# Varying a nanobody against an OB domain

The target was an OB domain-containing protein, or possibly one domain of it. The site lay across β-strands and adjoining loops, where hydrophobic and charged side chains mingled.

Target sequence: MRAYLEGVHMNDRIFYKEKSLKEVDVEKDDRIKVLGTIVNLDYENSSFDIDDSSGRTTVIVKNSELMKGLKLGQFVRVFGRVVPYEGGFEIIADLIQDMNNLNKEILKEYLELKKSLKA

Starting nanobody (VHH) sequence: QVQLVESGGGLVQAGGSLRLSCTASGRTIKYYSMAWFRQAPGKERDRVSAISVFGDIIWYHDSVKGRFTISRDNAKNTVYLQMNSLKPEDTAVYYCAAARGARPFWRNKYSYWGQGTQVTVSS

A model of the two together, with the target as the first chain:
């Protein structure tokens, strides 16, 4: 699985809360992870829009060289930090994962294991 | 809404150092991109350095790279500019500026400005 690092400190146990874009609360949420499709690329502003069918928002890409590896229609998971903006929010990405080639069976097992550990 | 007050300017010999501070009031700066600008007499205001909302993206004008360091302390609602190896050409009024949002700060329009602090570097 290919991942784009956006200044994430690899030694830290940083928790990102899984959210749909509709569920984001700009006053309470800080670090989130969101799964969605790239629907707009803005190379001049080093950003793209992510759409998860519940909403759409702008993701800021800290290292503009990483924009070269992103494509319209690409399925990604963004780990990032919420910033209030113009009545909504934006996300500053810490990590962008390409999800197009993710093994769905492994993901299912991971999510079920994660759920059983909370039980 | 956000009020910015610069301090730490003054007269210094070439080769010396100064630390500028910009303390905000009215609102926390944690959702603001911050920058330092300077304006010498008869010249346009130039951006010296900028720092993103979370401090993880930093930009410096080429004329100050390696000599100046921008930082932020959101708990103290303060942005700093450490200026080392000062040159007479660094003489200017230095302004703190703020822009809300996460947009790339090298293109941000800054909405809030301090009154400035004078830095004079004598040869």
């Amino acid at each position: 699985m290919r991942a784009y690092l956006e200044g994430v400190h690899m030694n830290d146990r940083i928790f990102y809360k899984e959210k749909s874009l509709k569920e984001v609360d700009v006053e309470k949420d800080d670090r989130i992870k969101v799964l969605g499709t790239i629907v707009n690329l803005d190379y001049e502003n080093s950003s793209f829009d992510i759409d998860d069918s519940s909403g759409r928002t702008t993701v800021i890409v800290k290292n503009s060289e990483l924009m070269k590896g992103l494509k319209l229609g690409q399925f990604v998971r963004v780990f990032g930090r919420v910033v209030p903006y113009e009545g909504g929010f934006e996300i500053i990405a810490d990590l962008i994962q390409d999800m197009n080639n993710l093994n769905k069976e492994i993901l299912k097992e991971y999510l079920e294991l994660k759920k059983s550990l909370k039980a | 809404q956000v009020q910015l007050v610069e301090s730490g300017g003054g007269l210094v010999q070439a080769g010396g150092s100064l630390r500028l501070s910009c303390t905000a009031s009215g609102r926390t700066i944690k959702y603001y991109s911050m920058a330092w600008f300077r304006q010498a007499p008869g010249k346009e205001r130039d951006r010296v350095s900028a720092i993103s909302v979370f401090g993880d993206i930093i930009w410096y004008h080429d004329s100050v790279k390696g000599r100046f360091t921008i930082s932020r302390d959101n708990a103290k609602n303060t942005v700093y500019l450490q200026m080392n190896s000062l040159k007479p050409e660094d003489t200017a009024v230095y302004y703190c500026a703020a822009a809300r949002g996460a947009r790339p700060f090298w293109r941000n329009k800054y909405s809030y400005w301090g009154q400035g602090t004078q830095v004079t570097v004598s040869s």

All structures, and all judgments of whether binding rose or fell, were computed rather than measured. Each variant was built on the best design so far, called the parent. Substitutions always refer to the binder, and numbering is sequential along each chain rather than by an antibody scheme.

## 1. Tyr31→His

Tyr31, in the binder's CDR1 loop, rested against target Pro84. Tyr31→His was predicted to disfavor complex formation, and the parent was kept. The variant could not be placed reliably, but a smaller, more polar ring may have suited proline less well.

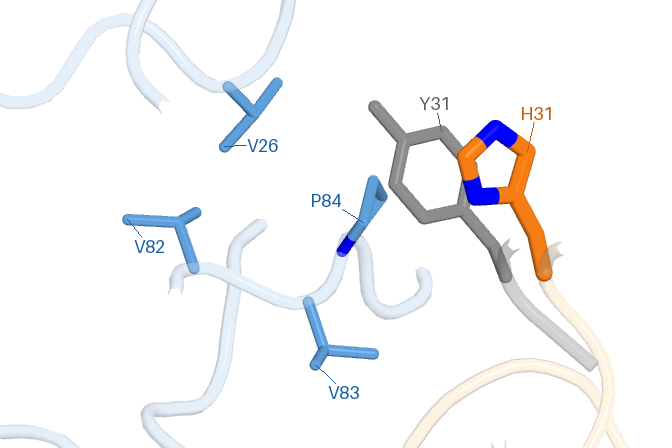
Tyr31→His near target Val83 and Pro84, with the old side chain gray, the new one orange and target residues blue. Only one of the repeated predictions is pictured each time, with dashes for its possible hydrogen bonds; the text goes by what most predictions agree on, which may be fewer bonds.

## 2. Tyr31→Leu and Arg100→Lys

While Tyr31 met target Pro84, Arg100 in CDR3 only grazed target Pro84 and Tyr85. With both substitutions, the modelled binder appeared to bind less tightly, so neither was retained. Its placement was uncertain. Losing a broad aromatic face could explain both results at position 31, although Lys100 may have contributed here.

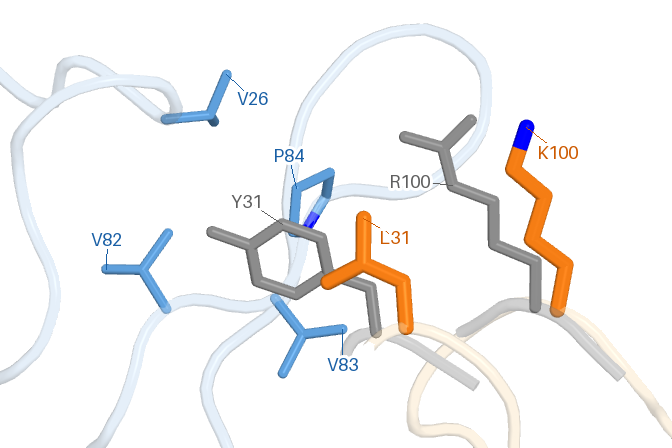
Tyr31→Leu and Arg100→Lys, shown with target Val83 and Pro84.

## 3. Arg107→Pro

Arg107 in CDR3 lay against target Glu44. When Arg107→Pro was introduced, predicted binding declined, and the parent stood. No dependable geometry emerged. Proline removed a positive charge near an acidic residue and restricted the backbone, either of which might have hurt.

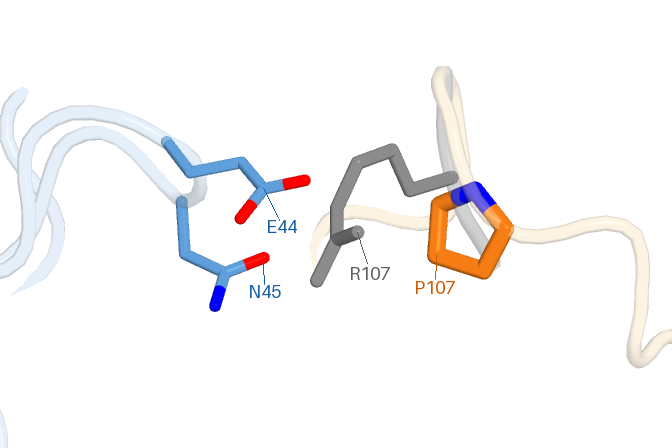
Arg107→Pro laid onto the parent's pose, with target Glu44 and Asn45.

## 4. Asp56→Ala

Asp56 in CDR2 formed a salt bridge with target Lys62 but also sat near the negative charge of target Asp94. With Asp56→Ala included, the binder was expected to outbind the parent, and it took the parent's place. Ala56 touched target Lys62 and Ile92. In this setting, reduced repulsion and added nonpolar contact may have outweighed the lost bridge.

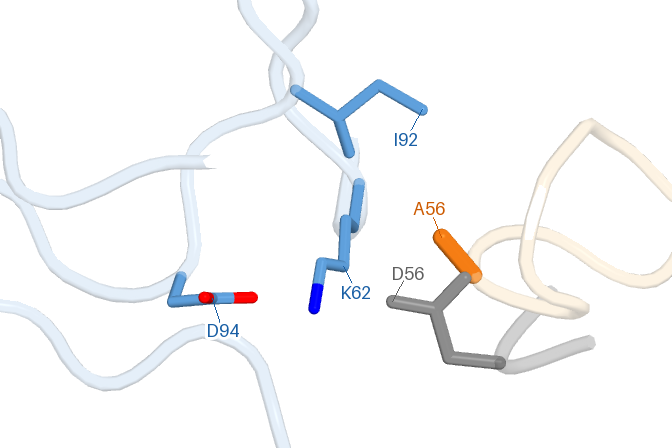
Asp56→Ala with target Lys62, Ile92 and Asp94.

## 5. Tyr31→Phe and Val53→Pro

Tyr31 contacted target Pro84, and Val53 in CDR2 contacted target Val83. Compared with the parent, the pair produced tighter predicted binding and was carried forward.

Phe31 reached target Val83 as well as Pro84, and Pro53 spanned target Val83 and Ile92, although the binder's Ala56 lost its Ile92 contact. Fuller coverage of this hydrophobic patch was a plausible reason. Unlike histidine or leucine, phenylalanine preserved the six-membered aromatic ring, but its contribution was not isolated.

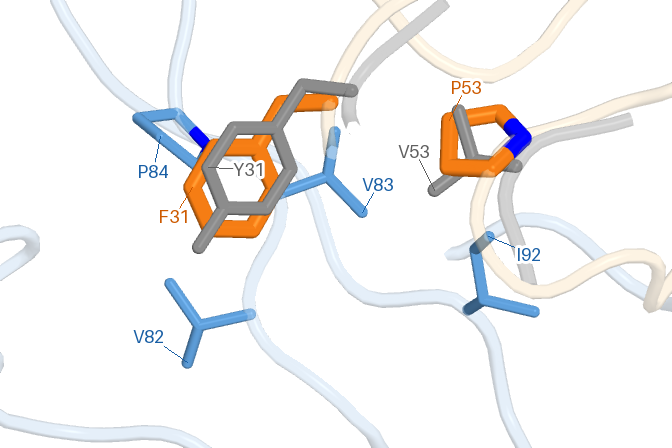
Tyr31→Phe and Val53→Pro with target Val83, Pro84 and Ile92.

## 6. Ile57→Trp and Arg100→Asn

Ile57 in CDR2 leaned on target Lys62, while Arg100 had no lasting contact in this parent. These substitutions greatly weakened predicted affinity and were dropped. The complex was too uncertain to interpret, though tryptophan may have been too bulky beside Lys62.

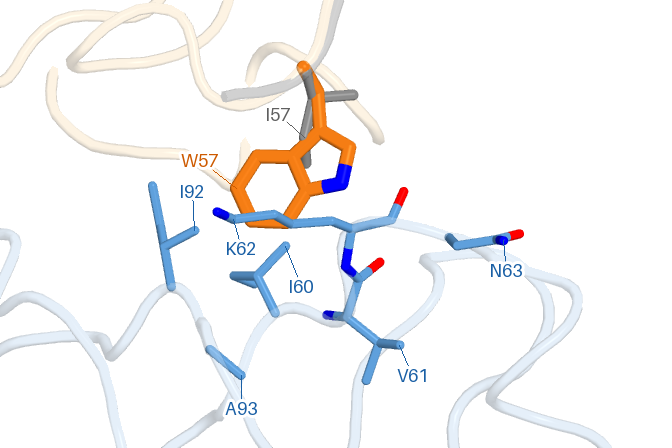
Ile57→Trp laid onto the parent's pose, with target Ile60, Lys62 and Ile92.

## 7. Ala56→Asp, Pro104→Ile and Trp106→His

Ala56 touched target Lys62. In CDR3, Pro104 by now had no consistent partner, and Trp106 lay against target Asn45. Together, the substitutions were predicted to favor complex formation, and this variant became the parent.

Asp56 regained its salt bridge to Lys62 and its proximity to target Asp94. His106 kept the Asn45 contact, Ile104 found no stable partner, and the binder's Pro53 lost touch with target Val83. Histidine may have suited the polar loop better. Since alanine alone had beaten aspartate at position 56, the CDR3 changes may have offset the reversal or altered that preference.

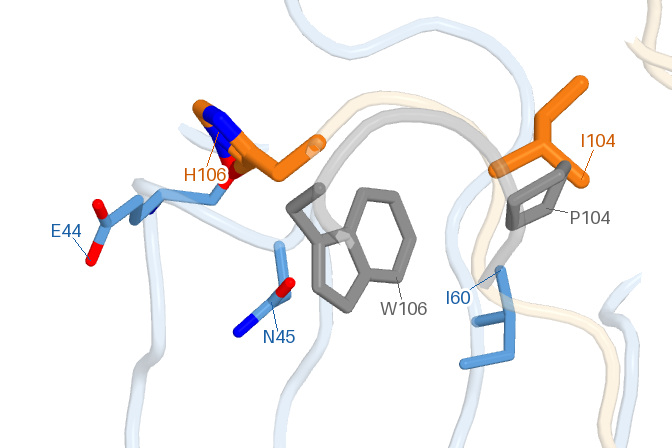
Trp106→His and Pro104→Ile with target Glu44, Asn45 and Ile60.

## 8. Phe54→Gln, Ile57→Leu and Gly101→Tyr

Phe54 in CDR2 covered target Arg81, Val83 and Ile92, and Ile57 met target Lys62. Gly101 in CDR3 skimmed target Val83, Pro84, Tyr85 and Glu90. With these substitutions, the modelled binder appeared to bind far less tightly and was set aside. No trustworthy pose was found. Losing the phenyl ring or crowding the space around glycine could each have been costly.

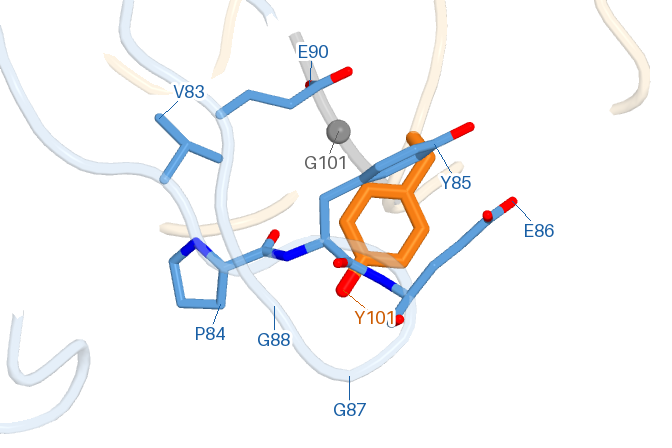
Gly101→Tyr laid onto the parent's pose, with target Val83, Pro84, Tyr85 and Glu90.

## 9. Arg103→Asp

Arg103 in CDR3 lay against target Thr58 and Glu90, hydrogen-bonding to the first and forming a salt bridge with the second. When Arg103→Asp was introduced, computed binding declined, so arginine stayed. Asp103 only brushed Glu90, although the binder's Pro53 recovered target Val83. Reversing the charge probably turned attraction into repulsion.

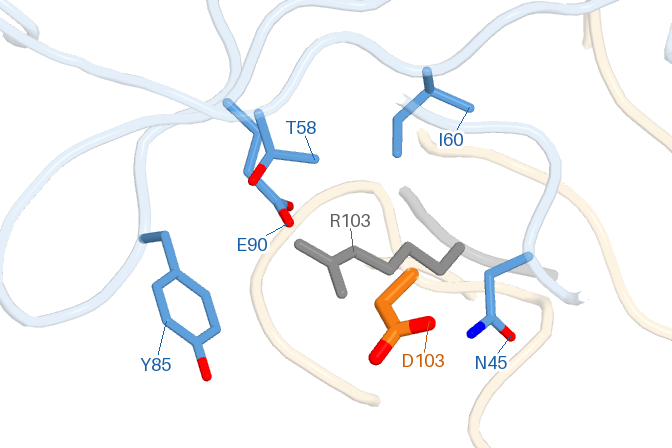
Arg103→Asp with target Thr58, Tyr85 and Glu90.

## 10. Thr28→Ser and Ala99→Lys

Neither Thr28 in CDR1 nor Ala99 in CDR3 consistently touched the target. As long as both substitutions were included, the binder was predicted to outbind the parent, and both were adopted. The new residues made no lasting contact either, so the interface did not explain the gain.

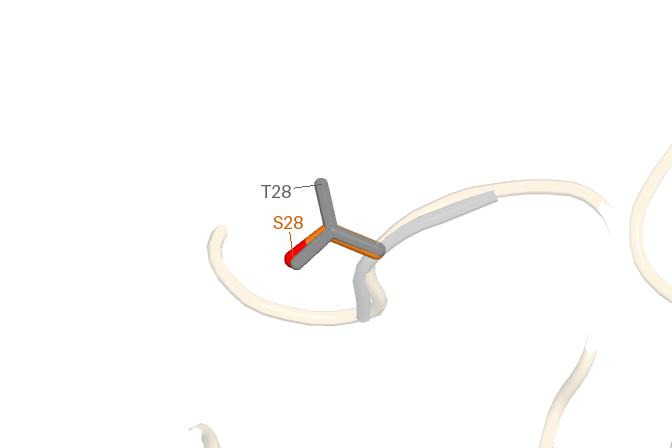
Thr28→Ser, with no target residue near enough to draw.

## 11. Gly101→Asn and Arg103→Lys

Gly101 still skimmed the surface, while Arg103 bonded to target Thr58 and Glu90 and rested on Tyr85. Compared with the parent, the pair produced much looser predicted binding and was discarded.

Asn101 met Tyr85, Lys103 shifted to target Asn45 and Ile60, and the binder's His106 gained target Glu44. Lysine kept the charge but lost both the hydrogen bond and the salt bridge. Arginine's reach and branched tip may therefore have mattered, though Asn101 could have shared the blame.

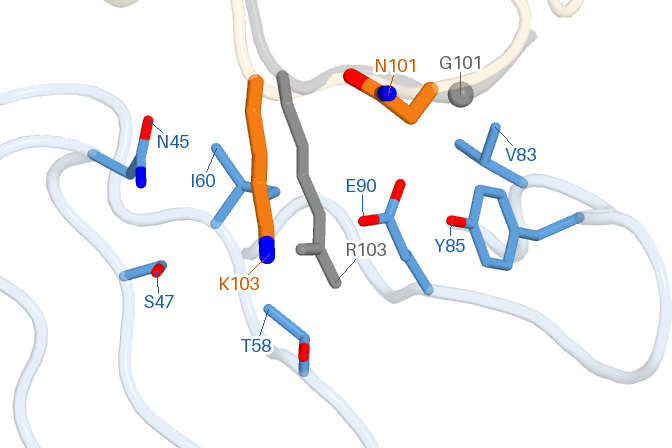
Arg103→Lys and Gly101→Asn with target Asn45, Thr58, Ile60, Tyr85 and Glu90.

## 12. Phe54→Met and Arg100→Phe

Phe54 spanned target Arg81, Val83 and Ile92, whereas Arg100 grazed target Pro84 and Tyr85. The substitutions sharply weakened predicted affinity, leaving the parent in place. Met54 retained only Arg81, and the binder's Phe31 lost Val83. Phe100 settled against Pro84 and Tyr85, but this apparently could not compensate for the lost hydrophobic contacts.

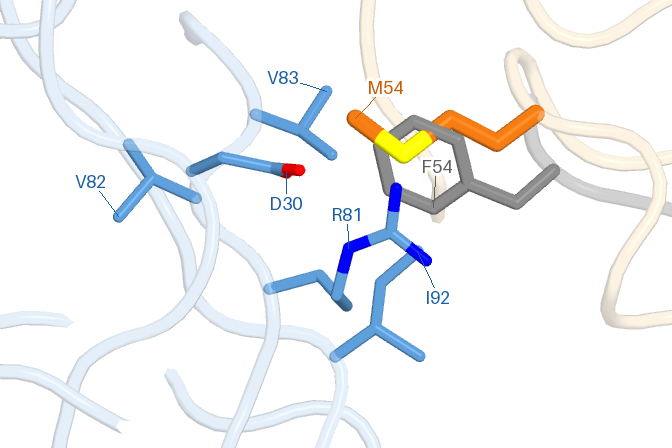
Phe54→Met with target Arg81, Val83 and Ile92.

## 13. Gly101→Val and Ala102→Lys

Next to the lightly touching Gly101, Ala102 sat against target Ile92 and made a backbone hydrogen bond to target Glu90. The pair was predicted to strongly disfavor complex formation and was not kept. The binding geometry was unresolved, but larger side chains may not have fitted this close approach of CDR3.

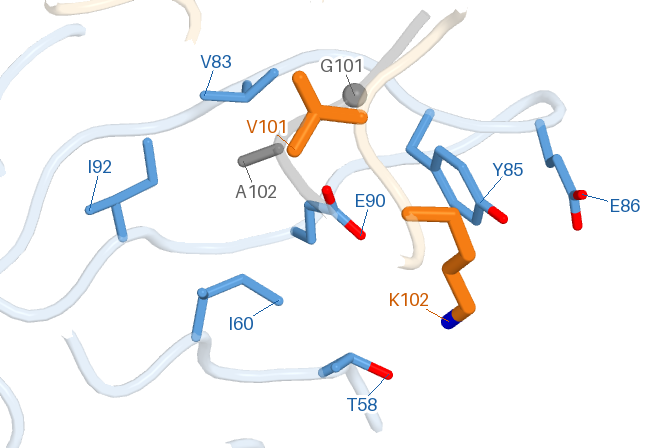
Ala102→Lys and Gly101→Val laid onto the parent's pose, with target Val83, Glu90 and Ile92.

## 14. Phe31→Ile, Ile57→Tyr and Arg103→His

Phe31 touched target Val83 and Pro84, Ile57 met target Lys62, and Arg103 engaged target Thr58, Tyr85 and Glu90. With all three replaced, the modelled binder appeared to bind far less tightly, and the parent remained. No reliable pose emerged to separate the possible costs of a lost ring, added bulk and a lost charge.

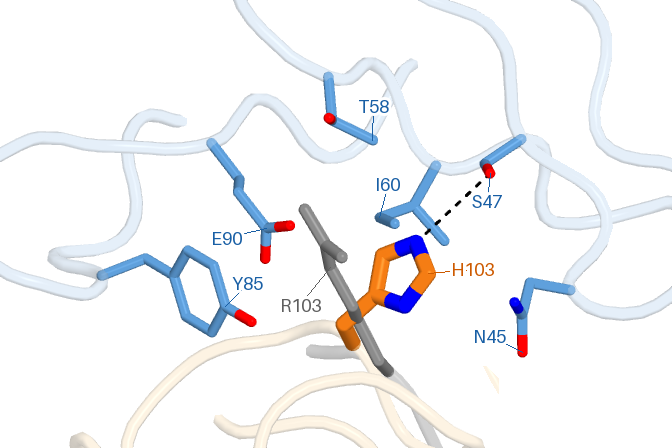
Arg103→His with target Thr58, Tyr85 and Glu90.

## 15. Ser33→Val

Ser33 in CDR1 had no persistent target contact. When Ser33→Val was introduced, predicted binding improved, and the substitution was kept. Val33 likewise had no steady partner, but the binder's Pro53 gained contact with target Ile92, and its Ala102 with target Val83. Valine may have acted indirectly by positioning the neighboring loops.

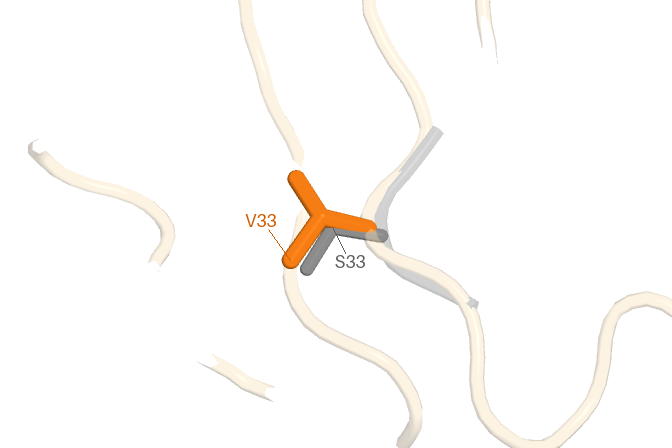
Ser33→Val, with no target residue near enough to draw.

## The resulting design

Variant 15 was the best overall, with far better predicted binding than the start. It carried Thr28→Ser, Tyr31→Phe, Ser33→Val, Val53→Pro, Ala99→Lys, Pro104→Ile and Trp106→His, and its interface was modelled with confidence.

Final sequence: QVQLVESGGGLVQAGGSLRLSCTASGRSIKFYVMAWFRQAPGKERDRVSAISPFGDIIWYHDSVKGRFTISRDNAKNTVYLQMNSLKPEDTAVYYCAAKRGARIFHRNKYSYWGQGTQVTVSS

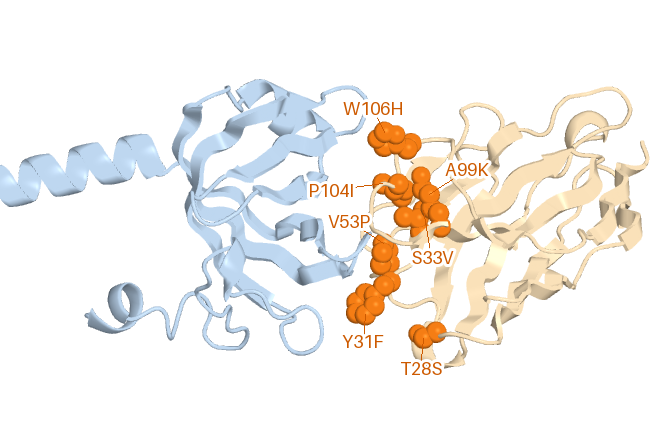
The final complex, with the target pale blue, the binder pale orange and side chains that differ from the start as orange spheres.

## What this target wants from a binder

The predictions favored nonpolar coverage of target Val83, Pro84 and Ile92. The binder supplied it through aromatic Phe31 and Phe54, compact Pro53, aliphatic Ile57 and small Ala102, perhaps supported indirectly by Val33.

Around that patch, they favored polar partners, notably the binder's Arg103 for target Thr58 and Glu90, alongside the Ala102 backbone bond to Glu90. In the final model, the binder's His106 hydrogen-bonded to target Asn45, and its Phe105 lay against target Asn45 and Ser46. Binder position 56 was less settled, since both alanine and aspartate appeared in improved variants.

The predictions argued against histidine at binder position 31, a negative charge at 103 and proline at 107. Replacing Phe54, putting large aromatics at 57 and enlarging Gly101 or Ala102 also looked best avoided, although these were tried only in combination with other substitutions.